Designing a minibinder against human UXT

A tyrosine flanked by two glycines sits at the turn between two strands of the human protein UXT. These strands, rich in leucine and phenylalanine, and a neighboring helix with many charged residues form the site for a 63-residue minibinder.

The target sequence is: MATPPKRRAVEATGEKVLRYETFISDVLQRDLRKVLDHRDKVYEQLAKYLQLRNVIERLQEAKHSELYMQVDLGCNFFVDTVVPDTSRIYVALGYGFFLELTLAEALKFIDRKSSLLTELSNSLTKDSMNIKAHIHMLLEGLRELQGLQNFPEKPHH

The starting binder is: SRAEFLRRAAEEVAELAVRTGRLPRVRFVPDDDDDDETEAEAQRLERAFYALVRRLIRERRAQ

Backbone model:
């Protein structure tokens, strides 16, 4: 009865190095890419909400300016045209659903969604930093393992 | 999933409705209107959405 001897010498260390390198490249780098890709999508959505916010603010300014100009131009003529805030827009919820809001309601909705997206982006940034720290720890450990195998002799040919 | 989307969106609309005191109108606009089965499903989802939103509003006001 003979059991093969276990590999505990230089081959075992070489196998550890390969396992660490494979884990870094196949798992940690992949996970990091997924987190950063998700954050990029969050940034894209946030930019769309900020652009929409700017459009809505310009629409409100145009209406307030128009109302103000009507009052100013009627020095002794007062036009009874108080324009109520009846303008409505549709804000996409997703999957073909739209929410009908007044301009004031739309600004409140956008500000809340923007705040939630900002918090999500901060969380994703924290996740990416944790993965990068894990990669750096493993890379430091690899350098120590490779340092223990200093000066292998190369064949002369 | 549509069920998970509907639940999340209903929470957002219910919260807005409680803050503003107004239940906003929700409209569904299908991308493709040459499939009657898709429109029937969309109407069903719209009704379920309103039912869920009204339920959530009642729950928030009762608490």
């Amino acid at each position: 009865m003979a059991t093969p001897p276990k590999r505990r010498a230089v081959e075992a260390t070489g196998e550890k190095v390969l396992r660490y390198e494979t884990f870094i490249s196949d798992v940690l780098q992949r996970d990091l890419r997924k987190v950063l890709d998700h954050r990029d999508k969050v940034y894209e959505q946030l930019a769309k909400y900020l652009q929409l916010r700017n459009v809505i603010e310009r629409l409100q300014e145009a209406k307030h300016s128009e109302l103000y100009m009507q009052v100013d131009l009627g020095c002794n003529f007062f036009v009874d045209t108080v324009v109520p805030d009846t303008s409505r827009i549709y804000v996409a919820l997703g999957y073909g659903f739209f929410l009908e809001l007044t301009l004031a309601e739309a600004l409140k909705f956008i500000d809340r969604k923007s705040s939630l997206l900002t918090e999500l982006s901060n969380s994703l940034t924290k996740d990416s930093m944790n993965i990068k720290a894990h990669i750096h720890m493993l890379l430091e450990g690899l350098r120590e393992l490779q340092g223990l195998q200093n000066f292998p002799e190369k064949p002369h040919h | 999933s549509r069920a998970e989307f509907l639940r999340r969106a209903a929470e957002e609309v219910a919260e807005l409705a409680v803050r503003t005191g107004r239940l906003p109108r929700v409209r569904f606009v299908p991308d493709d209107d040459d499939d009657d089965e898709t429109e029937a499903e969309a109407q069903r989802l719209e009704r379920a959405f309103y039912a869920l939103v009204r339920r959530l509003i009642r729950e928030r006001r009762a608490q």

All structures and effects on binding described here are computed, and none is measured. The binder's first helix lies across target Y95, the tyrosine at the turn, and L93, L99, L101 and F109. Binder R25, R27 and V29 form backbone hydrogen bonds with target E100, F98 and G96. Each step makes one or more swaps in the working design, the best binder so far. Residues named here with numbers above 63 are the target's, and the rest are the binder's.

What does L6→I do in the binder's first helix? It scores about level with the starting design. Isoleucine rests against target F97, where leucine had no steady partner, while the salt bridge from binder E15 to target R112 disappears. The swap is not kept.

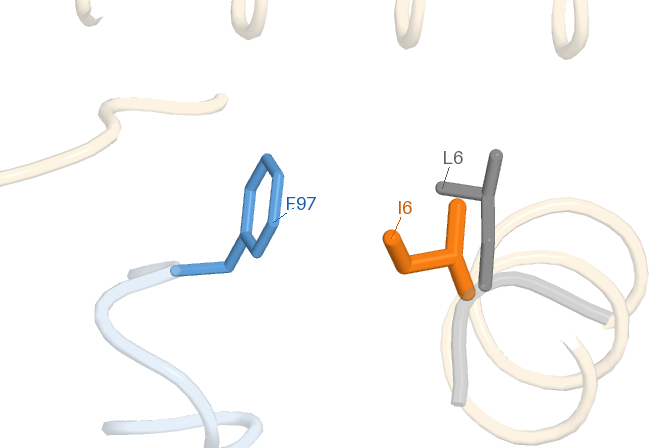
L6→I beside target F97, with the old side chain gray, the new one orange and target residues blue. Dashes in these pictures mark polar contacts in a single prediction; the text counts only contacts that most of the models share.

How does R27→I/A48→P fare? Predicted binding is essentially unchanged, and neither swap is kept. On the binder's strand, isoleucine retains the backbone bond to target F98 and adds contact with Y90. Proline often strains a helix, but at position 48, off the interface in the second helix, it brings no net cost in this pairing.

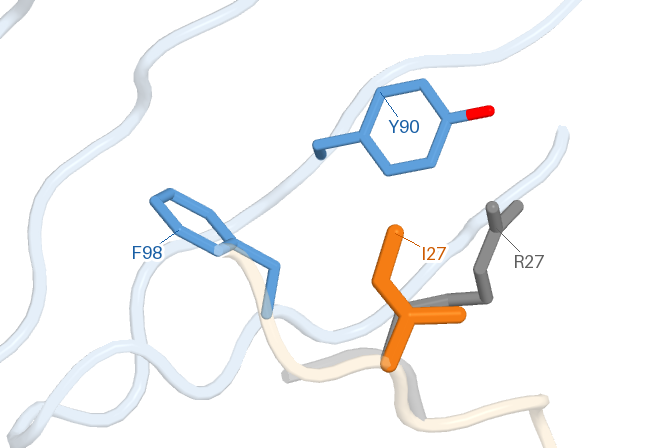
R27→I near target Y90 and F98, with the old binder laid onto the new pose.

What about L16→F/L45→M, one swap in each helix? The pair is predicted to strengthen binding and enters the working design. Phenylalanine keeps leucine's contacts with target L101 and F109 and also reaches E105 and K108, whose side chains offer carbon surface beneath their charged tips. Methionine settles against target F97, which L45 only grazed. Fuller packing plausibly explains the gain, but neither swap can be credited alone.

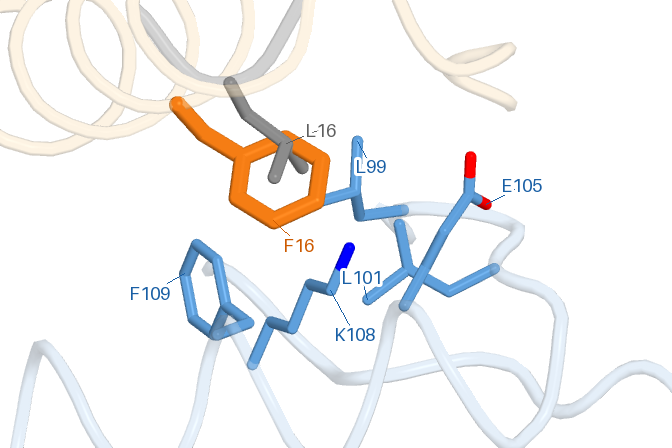
L16→F among target L99, L101, E105, K108 and F109.

Does T20→I, near the end of the first helix, make a difference? It gives a better predicted binder and is carried forward. Threonine had no lasting contact, whereas isoleucine lies against target E105. One helical turn from F16, the larger nonpolar side chain probably extends the same packed patch.

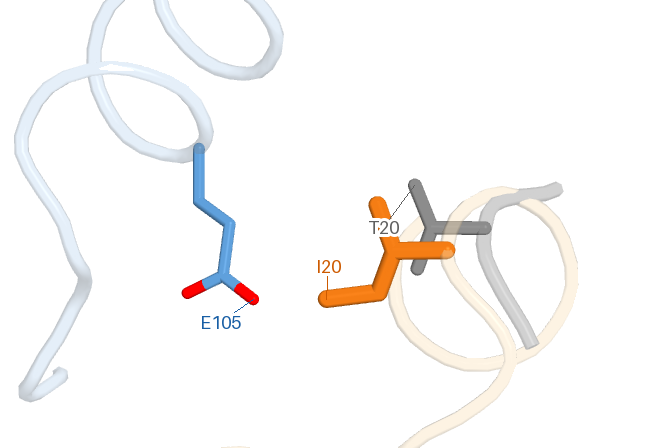
T20→I next to target E105.

What happens with R27→I alone? It scores alongside the working design, so arginine stays. Isoleucine, a residue well suited to strands, adds side-chain contact with target Y90 and F98 to no evident benefit. The backbone bond to F98 is present with either residue.

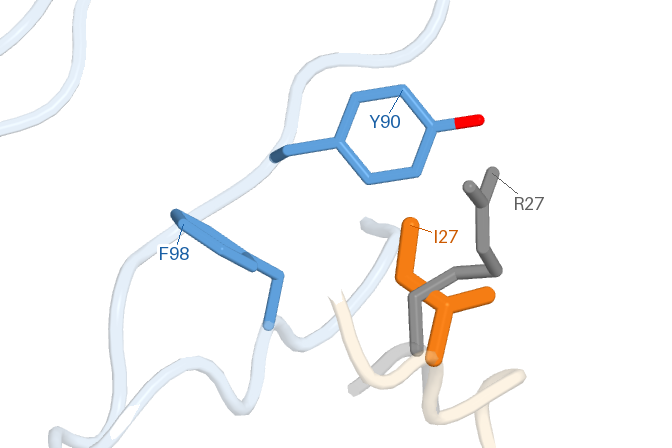
R27→I with target Y90 and F98.

How does the complex respond to F16→W/V29→F? These swaps are predicted to destabilize it greatly and are dropped. Tryptophan still touches target K108 and F109 and reaches R112, but gives up L101 and E105. In the loop after the strand, F29 repeats valine's contacts with target G96 and F98, while elsewhere binder F49 loses F97. The double ring may be too bulky for its niche, although F29 could share the blame.

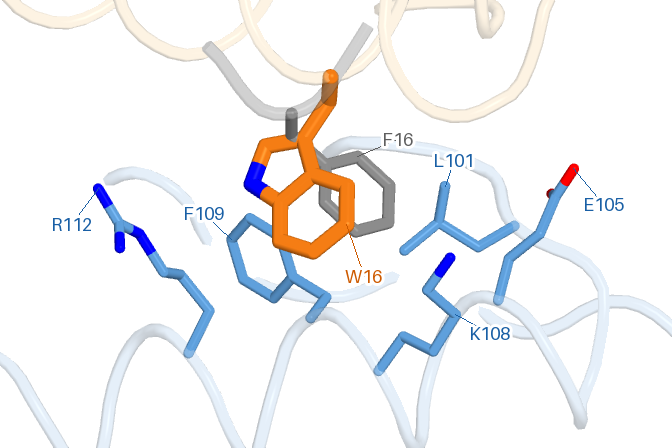
F16→W among target L101, E105, K108, F109 and R112.

What comes of S1→G/A51→S? Predicted binding holds steady, and the working design stands. Neither original residue has a regular partner on the target. Afterward, the terminal glycine merely brushes target Y95, and serine in the second helix remains off the interface.

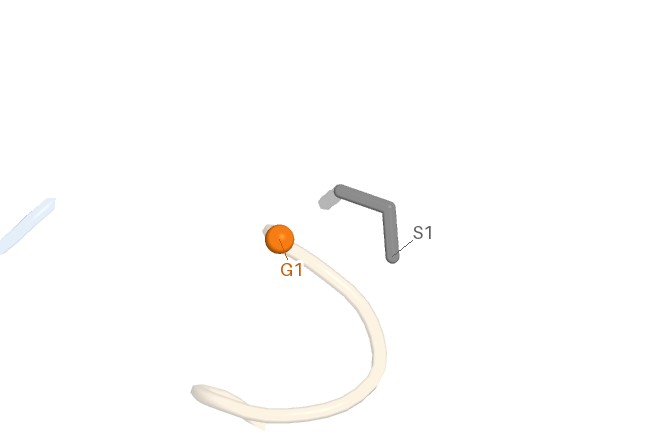
S1→G, with no target residue close enough to be drawn.

Does L6→I/R27→V shift the balance? The result is a comparable predicted binder and is set aside. By now L6 already touches target F97, and isoleucine does the same. Valine preserves the strand's backbone bond to target F98, so both newcomers repeat existing contacts.

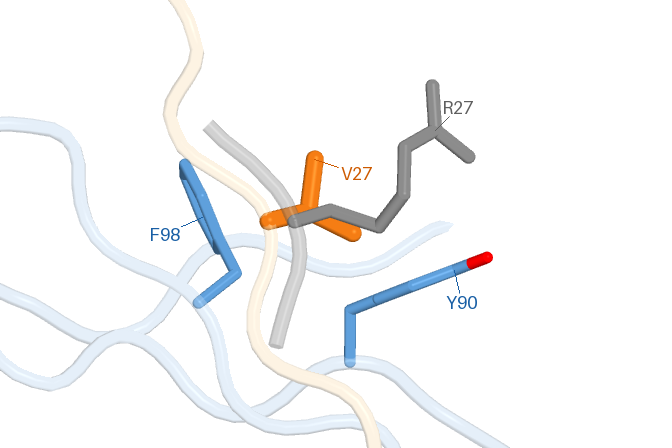
R27→V, made together with L6→I, near target Y90 and F98.

And R27→V by itself? It too scores about the same and is not adopted. The backbone bond to target F98 persists, and binder R25 gains a salt bridge with target E100. Position 27 seems to contribute mainly through its backbone, which would explain why arginine, isoleucine and valine serve about equally.

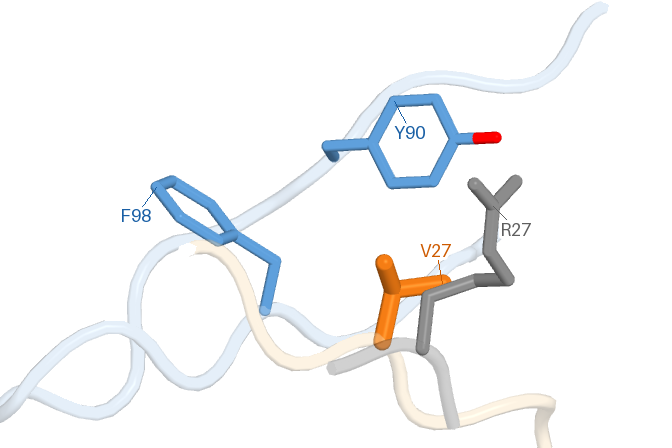
R27→V alone, near target Y90 and F98.

What follows from V13→F/R27→V? Predicted binding hardly moves, and both swaps are left behind. In the first helix, V13 touches target L93 and L99, but phenylalanine touches only L99, which binder P24 now loses. V27 again keeps its backbone bond. A larger side chain can redistribute packing without adding to it.

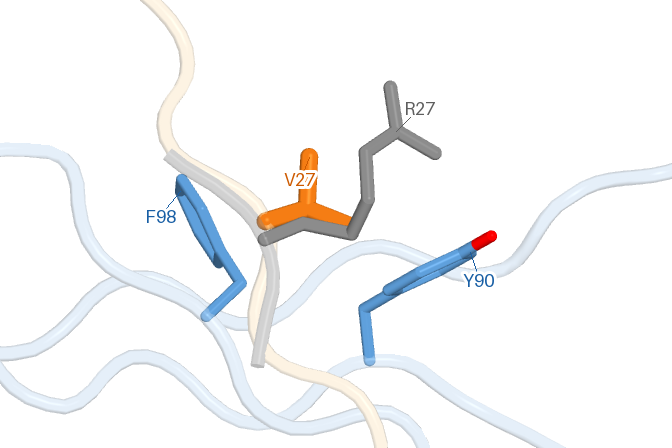
R27→V, made together with V13→F, near target Y90 and F98.

Where does E15→D/F16→I land? It scores below the working design and is discarded. Aspartate, though shorter than glutamate, maintains the salt bridge to target R112. Isoleucine holds on to target F109 but loses L101, E105 and K108, and binder F49 comes away from F97. Reduced packing at position 16 is the likelier cause, though the step does not separate the swaps.

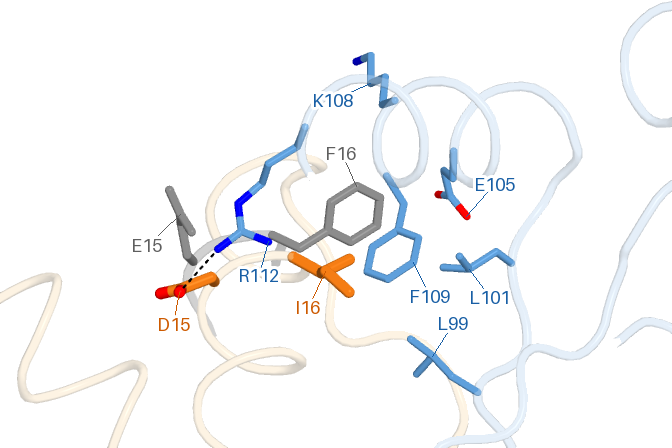
E15→D/F16→I facing target L99, L101, E105, K108, F109 and R112.

What is the effect of R22→K, in the loop after the first helix? It is predicted to weaken binding, so arginine remains. Lysine still forms the salt bridge with target E105, but it sits near the like charge of target R88. Binder F16 also loses L101, and F5 loses L93 and G94. Arginine's broad charged tip may hold the loop in a way that seats the whole helix better.

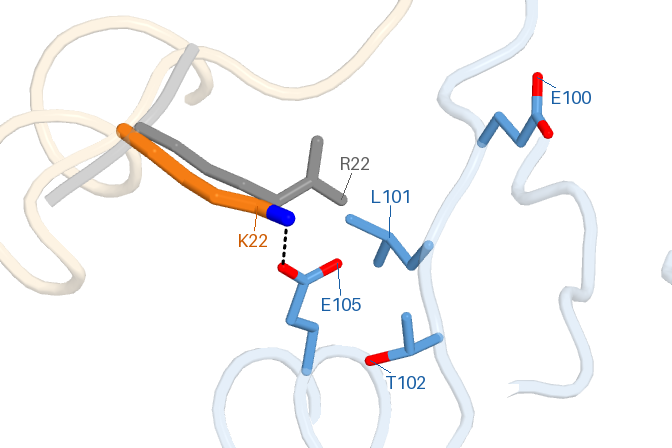
R22→K near target E100, L101, T102 and E105.

How about R22→N/R25→H in the same loop? This is a far poorer predicted binder, and it is rejected. Neutral asparagine replaces the salt bridge to target E105 with a hydrogen bond, and binder F16 again loses L101. Histidine keeps the backbone bond to target E100 and lies against that residue. Taken with the lysine result, this suggests that both charge and shape matter at position 22, though histidine may add to the loss.

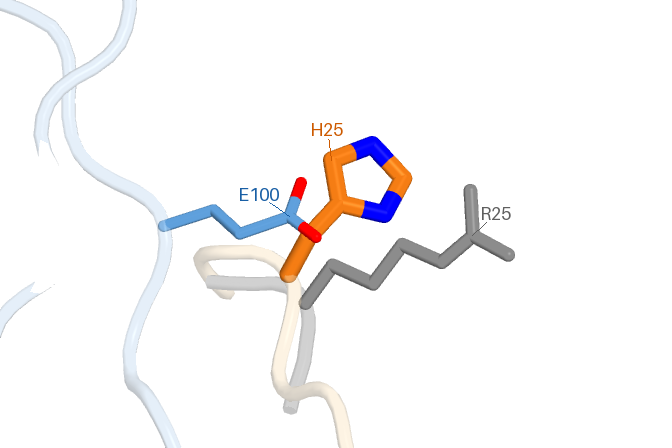
R25→H beside target E100.

What does E12→Y/R25→K bring? The complex is predicted to be about as stable as before, and the pair is not retained. In the first helix, tyrosine trades glutamate's salt bridge with target K113 for packing against F109, R112, K113 and L116, plus hydrogen bonding to the backbone of F109 and K113. Binder E15 loses its bridge to R112, while K25 keeps the backbone bond to E100. The new contacts may simply offset the lost charge pairs.

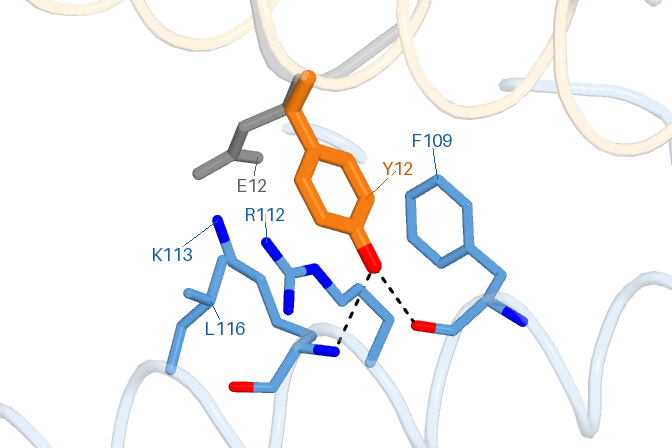
E12→Y along target F109, R112, K113 and L116.

What if leucine returns, in F16→L/D35→G? The design scores roughly even with the working design, which stays as it is. Leucine lets go of target E105 and K108 but holds L101 and F109, and loop position 35 has no steady contact either way. This cautions against crediting the earlier gain to the ring alone. Touching both L101 and F109 may be what counts, since leucine and phenylalanine do so while tryptophan and isoleucine do not.

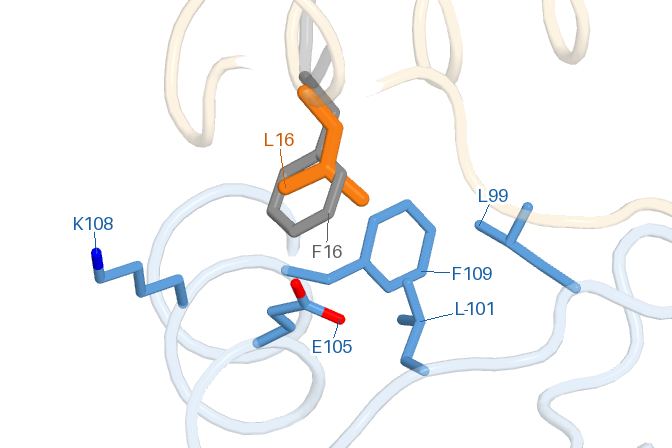
F16→L among target L99, L101, E105, K108 and F109.

How does A9→E/D35→G turn out? It is predicted to stabilize the complex, and both swaps join the working design. Alanine in the first helix had no steady partner, but glutamate reaches target K113 to form a salt bridge. Binder E12 keeps its own bridge to that lysine and gains contact with L116. G35 remains off the interface, so the new charge pair is the likelier source of the gain, although it is not tested alone.

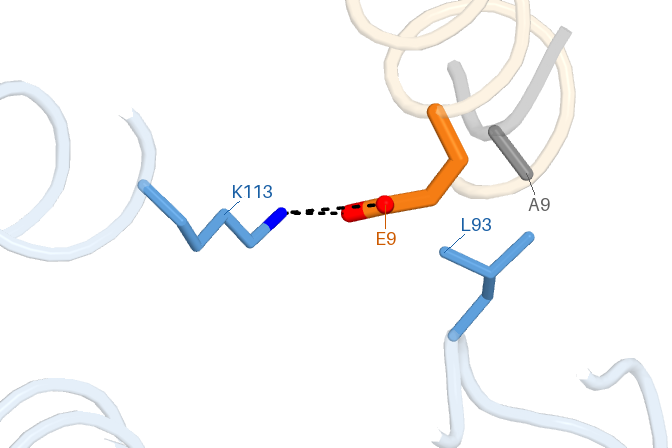
A9→E with target L93 and K113.

What results from E12→R/F16→V? The pair is predicted to weaken binding severely and is not kept. The binder can no longer be placed reliably on the target, so there are no new contacts to explain the result. Plausibly, arginine is repelled by target K113, which E12 paired with, and valine is too short to span L101 and F109 as F16 did.

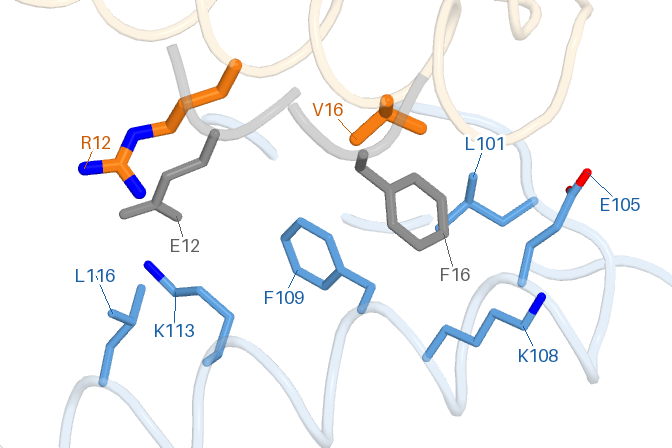
E12→R/F16→V with target L101, E105, K108, F109, K113 and L116.

The best design overall carries A9→E/L16→F/T20→I/D35→G/L45→M. It scores far above the start, though confidence in its predicted interface is only moderate.

Its sequence is: SRAEFLRREAEEVAEFAVRIGRLPRVRFVPDDDDGDETEAEAQRMERAFYALVRRLIRERRAQ

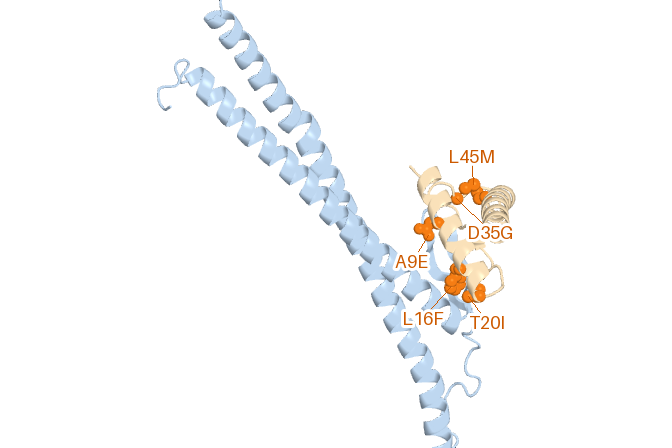
The whole final complex, with the target pale blue, the binder pale orange and the side chains that differ from the start as orange spheres.

The predictions favor a binder that pairs its backbone with target G96, F98 and E100 through positions 29, 27 and 25, with some freedom of side chain at 27. Around that pairing, they favor nonpolar cover: binder F5 on target L93 and Y95, V13 on L93 and L99, P24 on L99 and L101, and L6, F28, M45 and F49 around F97. Position 16 does best with phenylalanine or leucine touching both L101 and F109, and isoleucine at 20 is preferred to threonine against E105.

Along the target's helix, the predictions favor complementary charges, with glutamates at binder 9 and 12 facing K113, an acid at 15 facing R112, and arginine at 22 facing E105. They argue against lysine at 22 and, on the evidence of paired swaps, against asparagine there, arginine at 12, and tryptophan, isoleucine or valine at 16.